Minibinder variants against ubiquitin-conjugating enzyme E2 2

The target was ubiquitin-conjugating enzyme E2 2 from Mesangiospermae.

Target sequence: MSTPARKRLMRDFKRLQQDPPAGISGAPQDNNIMLWNAVIFGPDDTPWDGGTFKLSLQFSEDYPNKPPTVRFVSRMFHPNIYADGSICLDILQNQWSPIYDVAAILTSIQSLLCDPNPNSPANSEAARMFSESKREYNRRVREVVEQSWTAD

Starting binder sequence: RSRLAEVAELFSKILKRHNDNSLFMAKGMYLHAAKQLRKNRGTPRFRRILAFLRKELREAYDAVEAFKAEHPDFEEEARELLEAIEEALEVAAR

Backbone model:
Amino acid sequence: MSTPARKRLMRDFKRLQQDPPAGISGAPQDNNIMLWNAVIFGPDDTPWDGGTFKLSLQFSEDYPNKPPTVRFVSRMFHPNIYADGSICLDILQNQWSPIYDVAAILTSIQSLLCDPNPNSPANSEAARMFSESKREYNRRVREVVEQSWTAD
Amino acid sequence: RSRLAEVAELFSKILKRHNDNSLFMAKGMYLHAAKQLRKNRGTPRFRRILAFLRKELREAYDAVEAFKAEHPDFEEEARELLEAIEEALEVAAR
Repeated sequence: MSTPARKRLMRDFKRLQQDPPAGISGAPQDNNIMLWNAVIFGPDDTPWDGGTFKLSLQFSEDYPNKPPTVRFVSRMFHPNIYADGSICLDILQNQWSPIYDVAAILTSIQSLLCDPNPNSPANSEAARMFSESKREYNRRVREVVEQSWTAD
Repeated sequence: RSRLAEVAELFSKILKRHNDNSLFMAKGMYLHAAKQLRKNRGTPRFRRILAFLRKELREAYDAVEAFKAEHPDFEEEARELLEAIEEALEVAAR
């Protein structure tokens, strides 16, 4: 039996197929509309360029009234991304709105890659490098980009 | 025009008729890898990106095989795509 959350997720997937935002993709795992695989490609002309960053999204039956749990599966190095891949981003927490769909979530996370929020540090080493040595920070980001091509 | 472009076209032919989650993701990953290979021709990263493309092509092959097994009405289209993927893998191995 289809629930409101499942109907909304089918609509979200159809939109991703018909009108995909640049540099993101996502689909439900087979036989589980509540668990998605997604990918964010690093934006062109940034240190993230070429990166293939995999995520998982776990929805509840309260979606879209509650946000999904979103984690990077790929290893990341970013001020607002925890070592376990969880993401410090306001729209996934207290600034969530039911109007956000999967495309909006992934687009917001992609934007976060290039615009770290200094008020939400999740990785103190990355936050320090970002503020104190952008050259070293960008070098570490490029290492993560290359790791994204070989990680399973 | 190239084997890489042919793979993308054959994915699209199937996906226009049948919405398969694994094939949709495989096409996206493949297109990204192919783009990165073109952008990095003649650079130190080229060989690593070629290996990345080979990995994505192999994963795409497995997804198309599973799809073909579940959808006999797409047998011909899936065979064409599998053949195109195999040819692309041979090119990428050089």

All structures and outcomes below were predicted by a structural model, and none was verified by measurement.

1. The starting binder received F24->Y and Q36->N. F24 had rested against target F13 and Q17, and Q36 against target G50. Predicted affinity stood far below that of the start, which remained the incumbent. Y24 left F13 and lay over target L16, Q17, P20, S25 and G26, while N36 only grazed target D49 and G50. The added hydroxyl may have displaced the ring, and the shorter amide probably lacked reach.

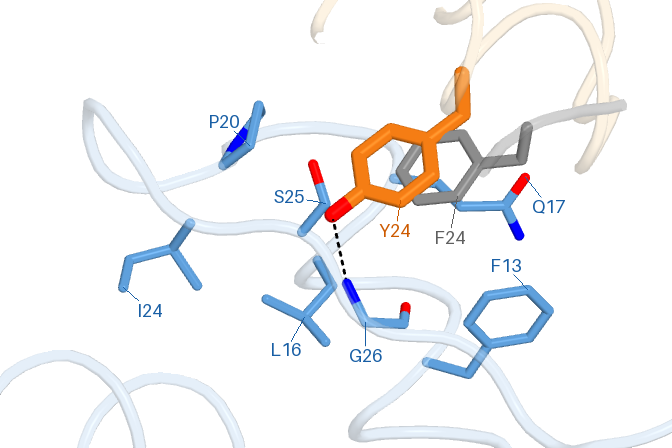
F24->Y near target F13, L16, Q17 and P20, with the old side chain gray, the new one orange and target residues blue. Throughout, dashed lines are the polar contacts of just the one model drawn; the text counts only contacts that most of the models share.

2. This variant combined N21->H, H32->K and R48->N. N21 had touched target F13 and A27 and hydrogen-bonded to the P28 backbone. H32 had met target F41 and hydrogen-bonded to T52 and the G50 backbone, and R48 had paired with target E146. The mutations likely made the binder much looser than the incumbent. No reliable bound structure emerged, so the loss could not be traced to a particular contact.

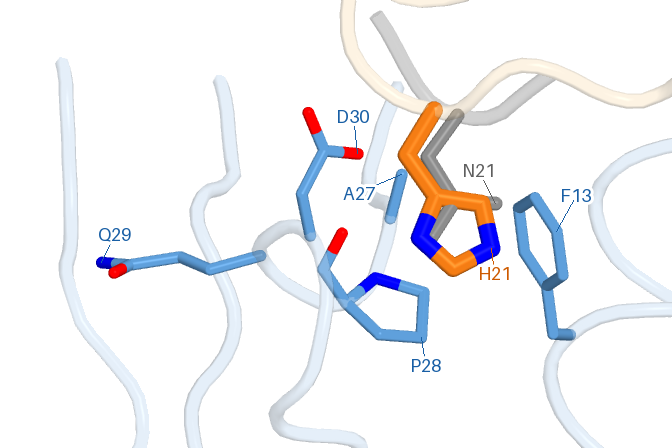
N21->H beside target F13, A27 and P28.

3. M25->N and K35->Y were made together. M25 had covered target strand residues S25, G26, A27 and A38, and K35 had formed a salt bridge with target D44. Introducing the pair sharply lowered predicted affinity. The model could not place the binder with confidence. Removing a flexible nonpolar chain from the strands and a positive charge from beside an acidic loop were both plausible costs.

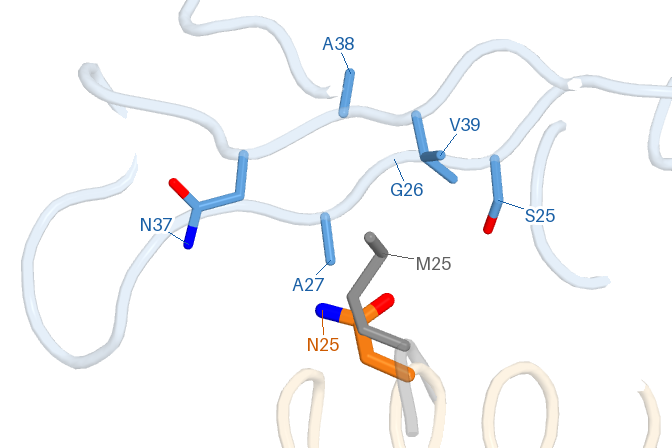
M25->N, laid onto the earlier design's pose, with target S25, G26, A27 and A38.

4. Q36->N was paired with F52->T. Q36 had contacted target G50, and F52 had sat against target T52 and W149. The variant was modelled as a much worse binder than the incumbent. N36 made only glancing contact, and the new threonine kept target W149 but not target T52. Binder H32 also lost its hydrogen bond to the target G50 backbone. The smaller side chains probably left this region underfilled.

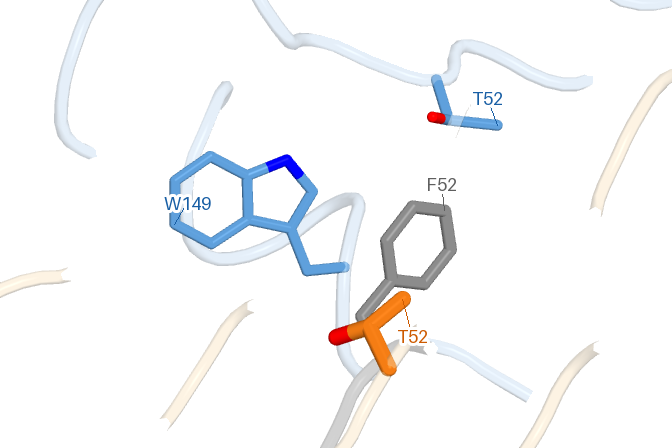
F52->T next to target T52 and W149.

5. N19->S and D20->N altered the loop before the binder's second helix. N19 had hydrogen-bonded to target Q17, and D20 had no lasting target contact. The computed call was that binding went up, and the variant became the incumbent. S19 kept the bond to Q17, and N20 still had no steady partner. The contacts did not explain the gain or show which mutation supplied it.

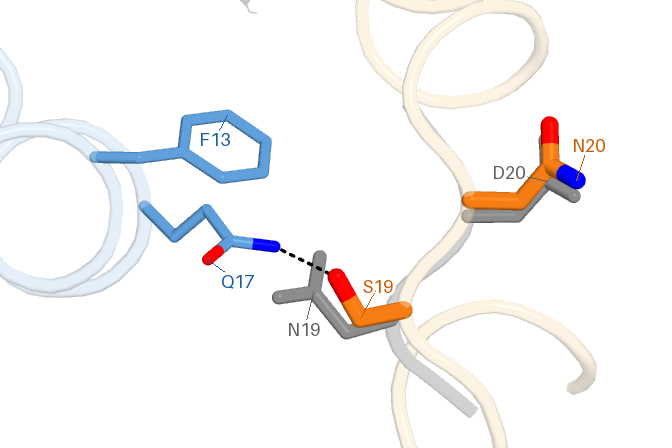
N19->S and D20->N near target F13 and Q17.

6. The new incumbent received M25->W, R48->K and F52->I. M25 had covered target S25, G26, A27 and A38, R48 had met target E146 and W149, and F52 had spanned target T52 and W149. Modelled affinity fell far below the incumbent's. W25 moved onto target N37, A38 and V39, and I52 reached only W149, although K48 preserved the E146 salt bridge. The indole may have been too bulky for methionine's site, and isoleucine a poor substitute for a flat ring.

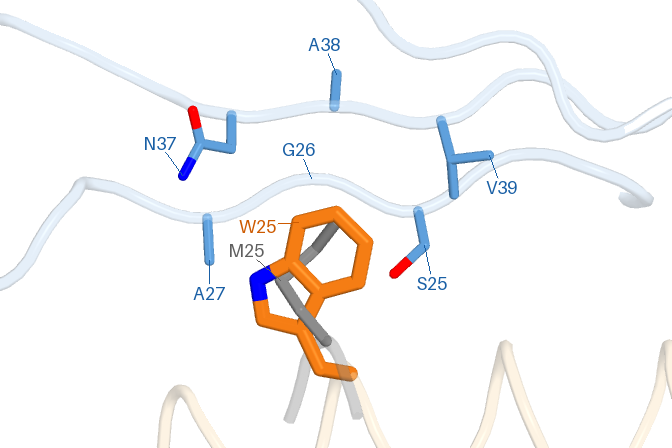
M25->W over target S25 to A27 and N37 to V39.

7. This variant carried G28->F, K39->R and K55->Y. G28 had brushed target F41, K39 had formed salt bridges with target D44 and D49, and K55 had sat near the like charge of target K54. The result was likely a far looser binder than the incumbent. Its placement on the target was uncertain. A phenyl ring in place of glycine could have crowded F41, but no dependable contacts supported that inference.

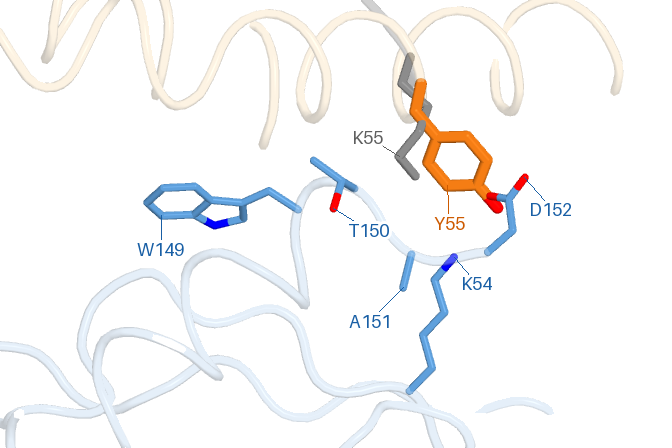
K55->Y, laid onto the earlier design's pose, near target K54, W149 and D152.

8. N40->Y came with R45->F. N40 had no steady partner, whereas R45 had paired with target E146 and leaned on W149. Introducing these mutations greatly reduced expected affinity. No trustworthy complex was obtained. Phenylalanine could not supply arginine's charge or hydrogen bonds, a possible cause, though the two mutations were not separated.

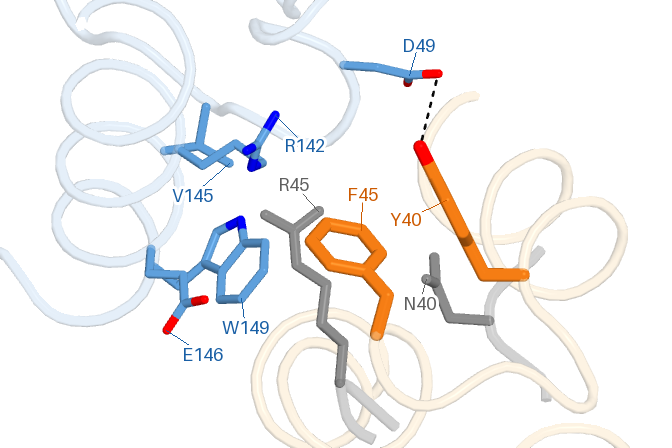
R45->F and N40->Y with target D49, E146 and W149.

9. K39->N and I49->M were tried together. K39 had bridged target D44 and D49, and I49 had pressed against target W149. The variant was predicted to bind much worse than the incumbent. M49 still met W149, but N39 had no persistent contact, and contacts shifted around binder residues 20 to 25. Losing the positive charge beside the acidic loop seemed the simplest explanation, without excluding a cost from methionine.

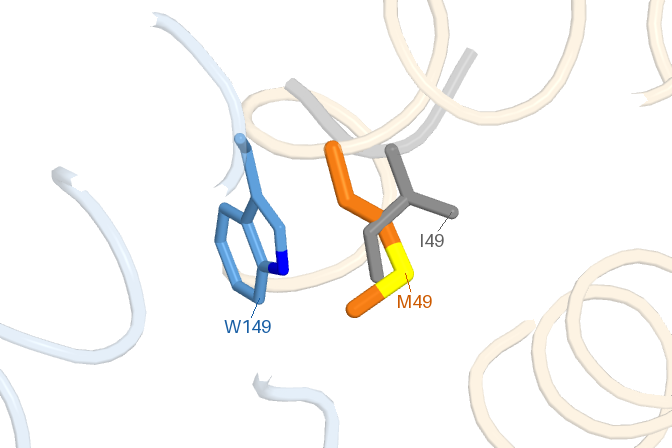
I49->M against target W149.

10. F24->V and F52->L replaced two rings with aliphatic side chains. F24 had touched target F13 and Q17, and F52 target T52 and W149. The model's call was that binding went sharply down. V24 retained only Q17, and L52 only W149. Hydrophobicity alone was apparently not enough at one or both sites, where a broad ring had spanned neighbouring target residues.

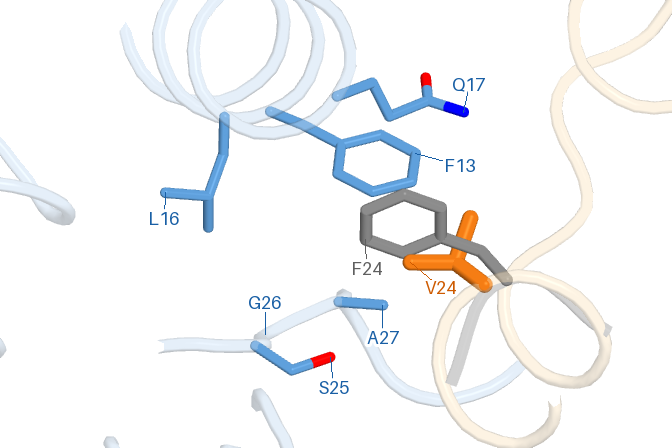
F24->V near target F13, L16 and Q17.

11. This variant combined M29->F and R45->F. M29 had lain on target V39, F41 and T52, and R45 had engaged target E146 and W149. Computed affinity stood far below the incumbent's. F29 kept only T52, while F45 touched E146 and W149 without a salt bridge. The binder shifted, and its F24 lost target F13. The rigid rings may have disturbed how the helices seated, affecting even distant contacts.

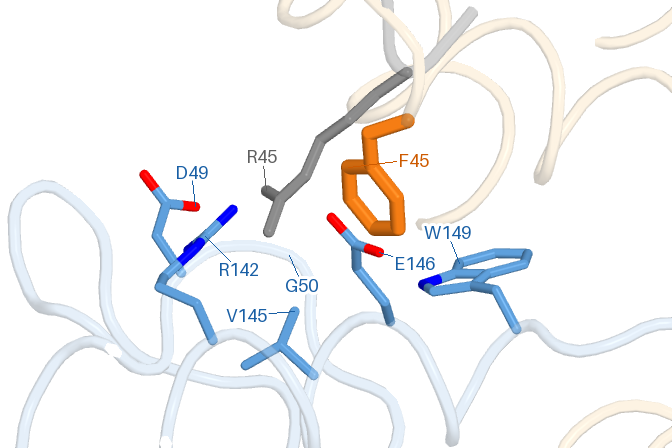
R45->F beside target V145, E146 and W149.

12. R45->K and K55->R exchanged basic residues in the third helix. R45 had paired with target E146 and touched W149, and K55 had been near target K54. The exchange likely made the binder looser than the incumbent. K45 kept only W149, and binder R48 lost its close packing against target E146 and W149. R55, still near K54, gained a salt bridge to target D152 and hydrogen bonds to the W149 and A151 backbone. These additions at the target's tail apparently did not repay the losses around E146.

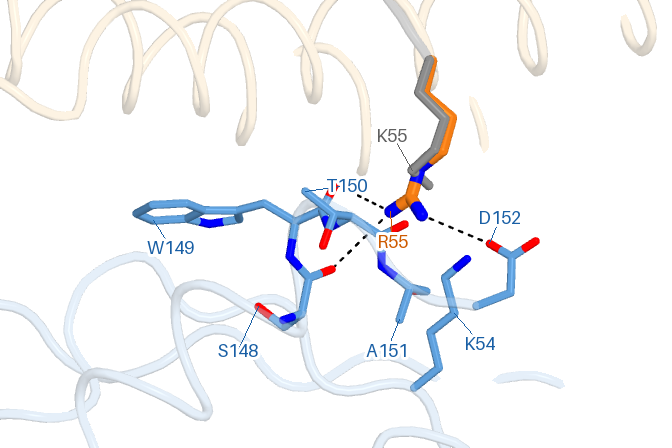
K55->R with target K54, W149, A151 and D152.

13. F24->Y was combined with M25->R. F24 had contacted target F13 and Q17, and M25 the target strands around G26. Introducing both lowered predicted affinity by a wide margin. Y24 kept Q17 and hydrogen-bonded to the target L16 backbone but again lacked F13, and R25 found no stable partner. A charged group was probably ill suited to the surface that methionine had covered.

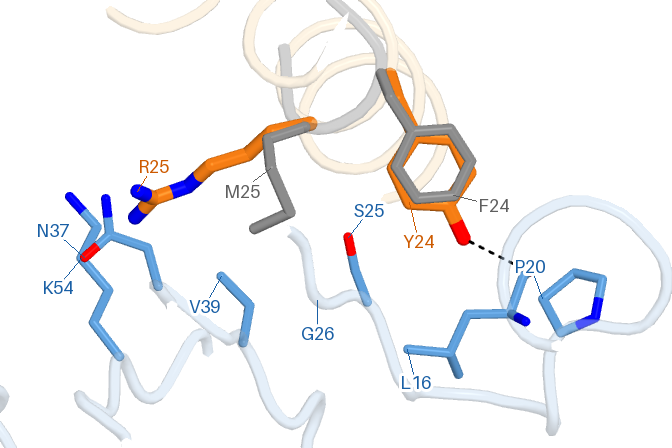
F24->Y and M25->R near target L16, P20, S25 and G26.

14. This variant carried K27->R, N40->Y and F52->H. K27 and N40 had made no steady target contact, and F52 had rested on target T52 and W149. It was predicted to be a better binder than the incumbent and replaced it. R27 reached target P20, and Y40 hydrogen-bonded to target D49. H52 preserved the ring's packing while hydrogen-bonding to T52 and the W149 backbone. Binder L15 and the N20 backbone also engaged target Q17. Any of the mutations might have helped, since each added an interaction without giving up one of its own.

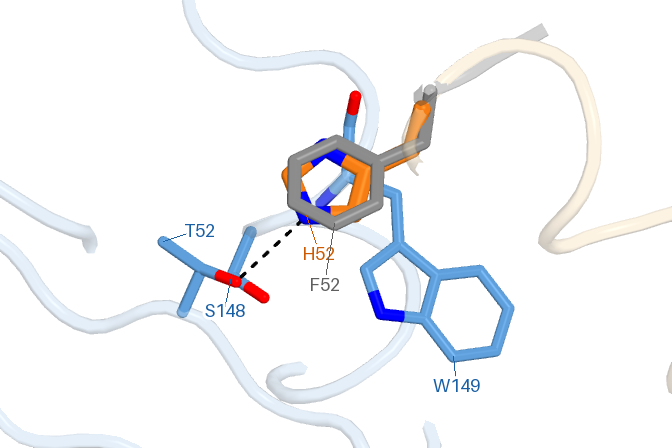
F52->H beside target T52, S148 and W149.

15. The new incumbent received S19->P and Y40->N. S19 had hydrogen-bonded to target Q17, and Y40 to target D49. The predicted call was that binding went steeply down. Both bonds disappeared, with P19 scarcely reaching Q17, and binder L15 and N20 lost their hold on Q17 too. Proline, which cannot donate a hydrogen bond, may have reshaped the loop, while asparagine seemed too short to reach D49.

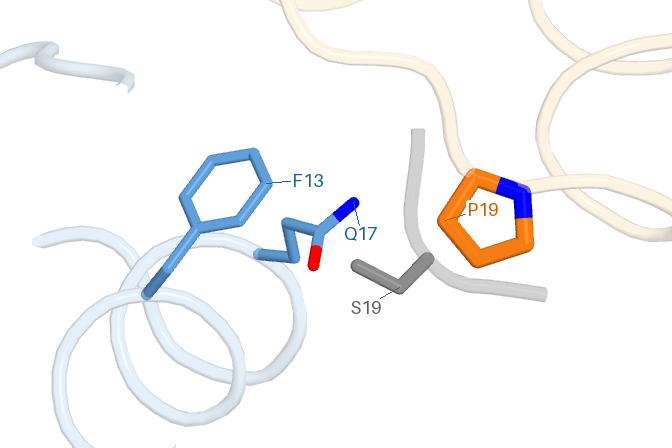
S19->P near target F13 and Q17.

16. S19->D, I49->M and H52->F were made together. S19 had bonded to target Q17, I49 had touched target W149, and H52 had both packed against and bonded to target T52 and W149. Expected affinity stood far below the incumbent's. D19 traded Q17 for a salt bridge with target K14. M49 and F52 kept the packing, but histidine's hydrogen bonds were gone, as were those from binder N20 to target Q17 and binder E56 to target T52. The lost polar contacts probably outweighed the new salt bridge.

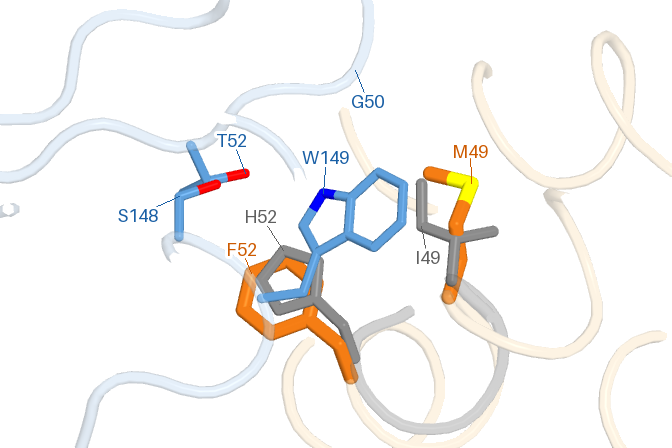
H52->F and I49->M with target T52 and W149.

The best design was variant 14, which carried N19->S, D20->N, K27->R, N40->Y and F52->H. It was predicted to bind far better than the start, with a confidently modelled interface.

Final binder sequence: RSRLAEVAELFSKILKRHSNNSLFMARGMYLHAAKQLRKYRGTPRFRRILAHLRKELREAYDAVEAFKAEHPDFEEEARELLEAIEEALEVAAR

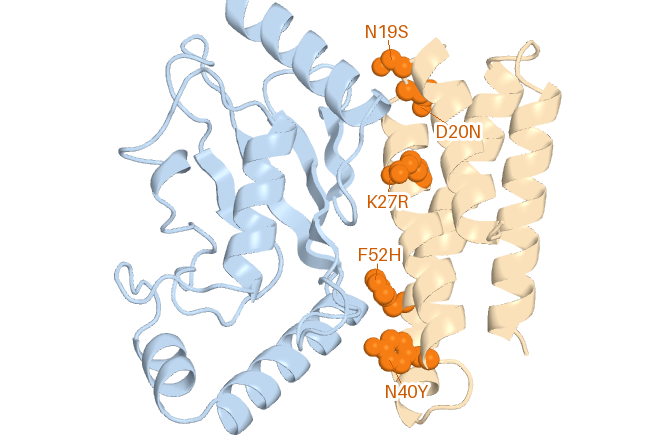
The whole final complex, with the target pale blue, the binder pale orange and side chains that differ from the start as orange spheres.

Because mutations always came in groups, preferences at single positions remained inferences. Around target F13 and Q17, the predictions favored a neutral hydrogen-bonding residue such as serine at binder position 19, asparagines at 20 and 21, and phenylalanine at 24, with arginine at 27 reaching target P20. Over the target strands, they favored a flexible, nonpolar methionine at binder position 25 and retained histidine at 32 against target F41.

At the target's acidic D44 and D49 loop, they favored binder lysines at 35 and 39 and long hydrogen-bond donors, glutamine at 36 and tyrosine at 40. Around target E146 and W149, they favored binder arginines at 45 and 48, isoleucine at 49, and a ring at 52 spanning target T52 and W149, preferably a histidine able to hydrogen-bond to both.

The predictions argued against proline or aspartate at binder position 19, tyrosine or valine at 24, and polar, charged or very bulky residues at 25. They also disfavored variants that put phenylalanine at 28 or 29, shortened 36, removed the charge at 35, 39, 45 or 48, or gave up the ring at 52.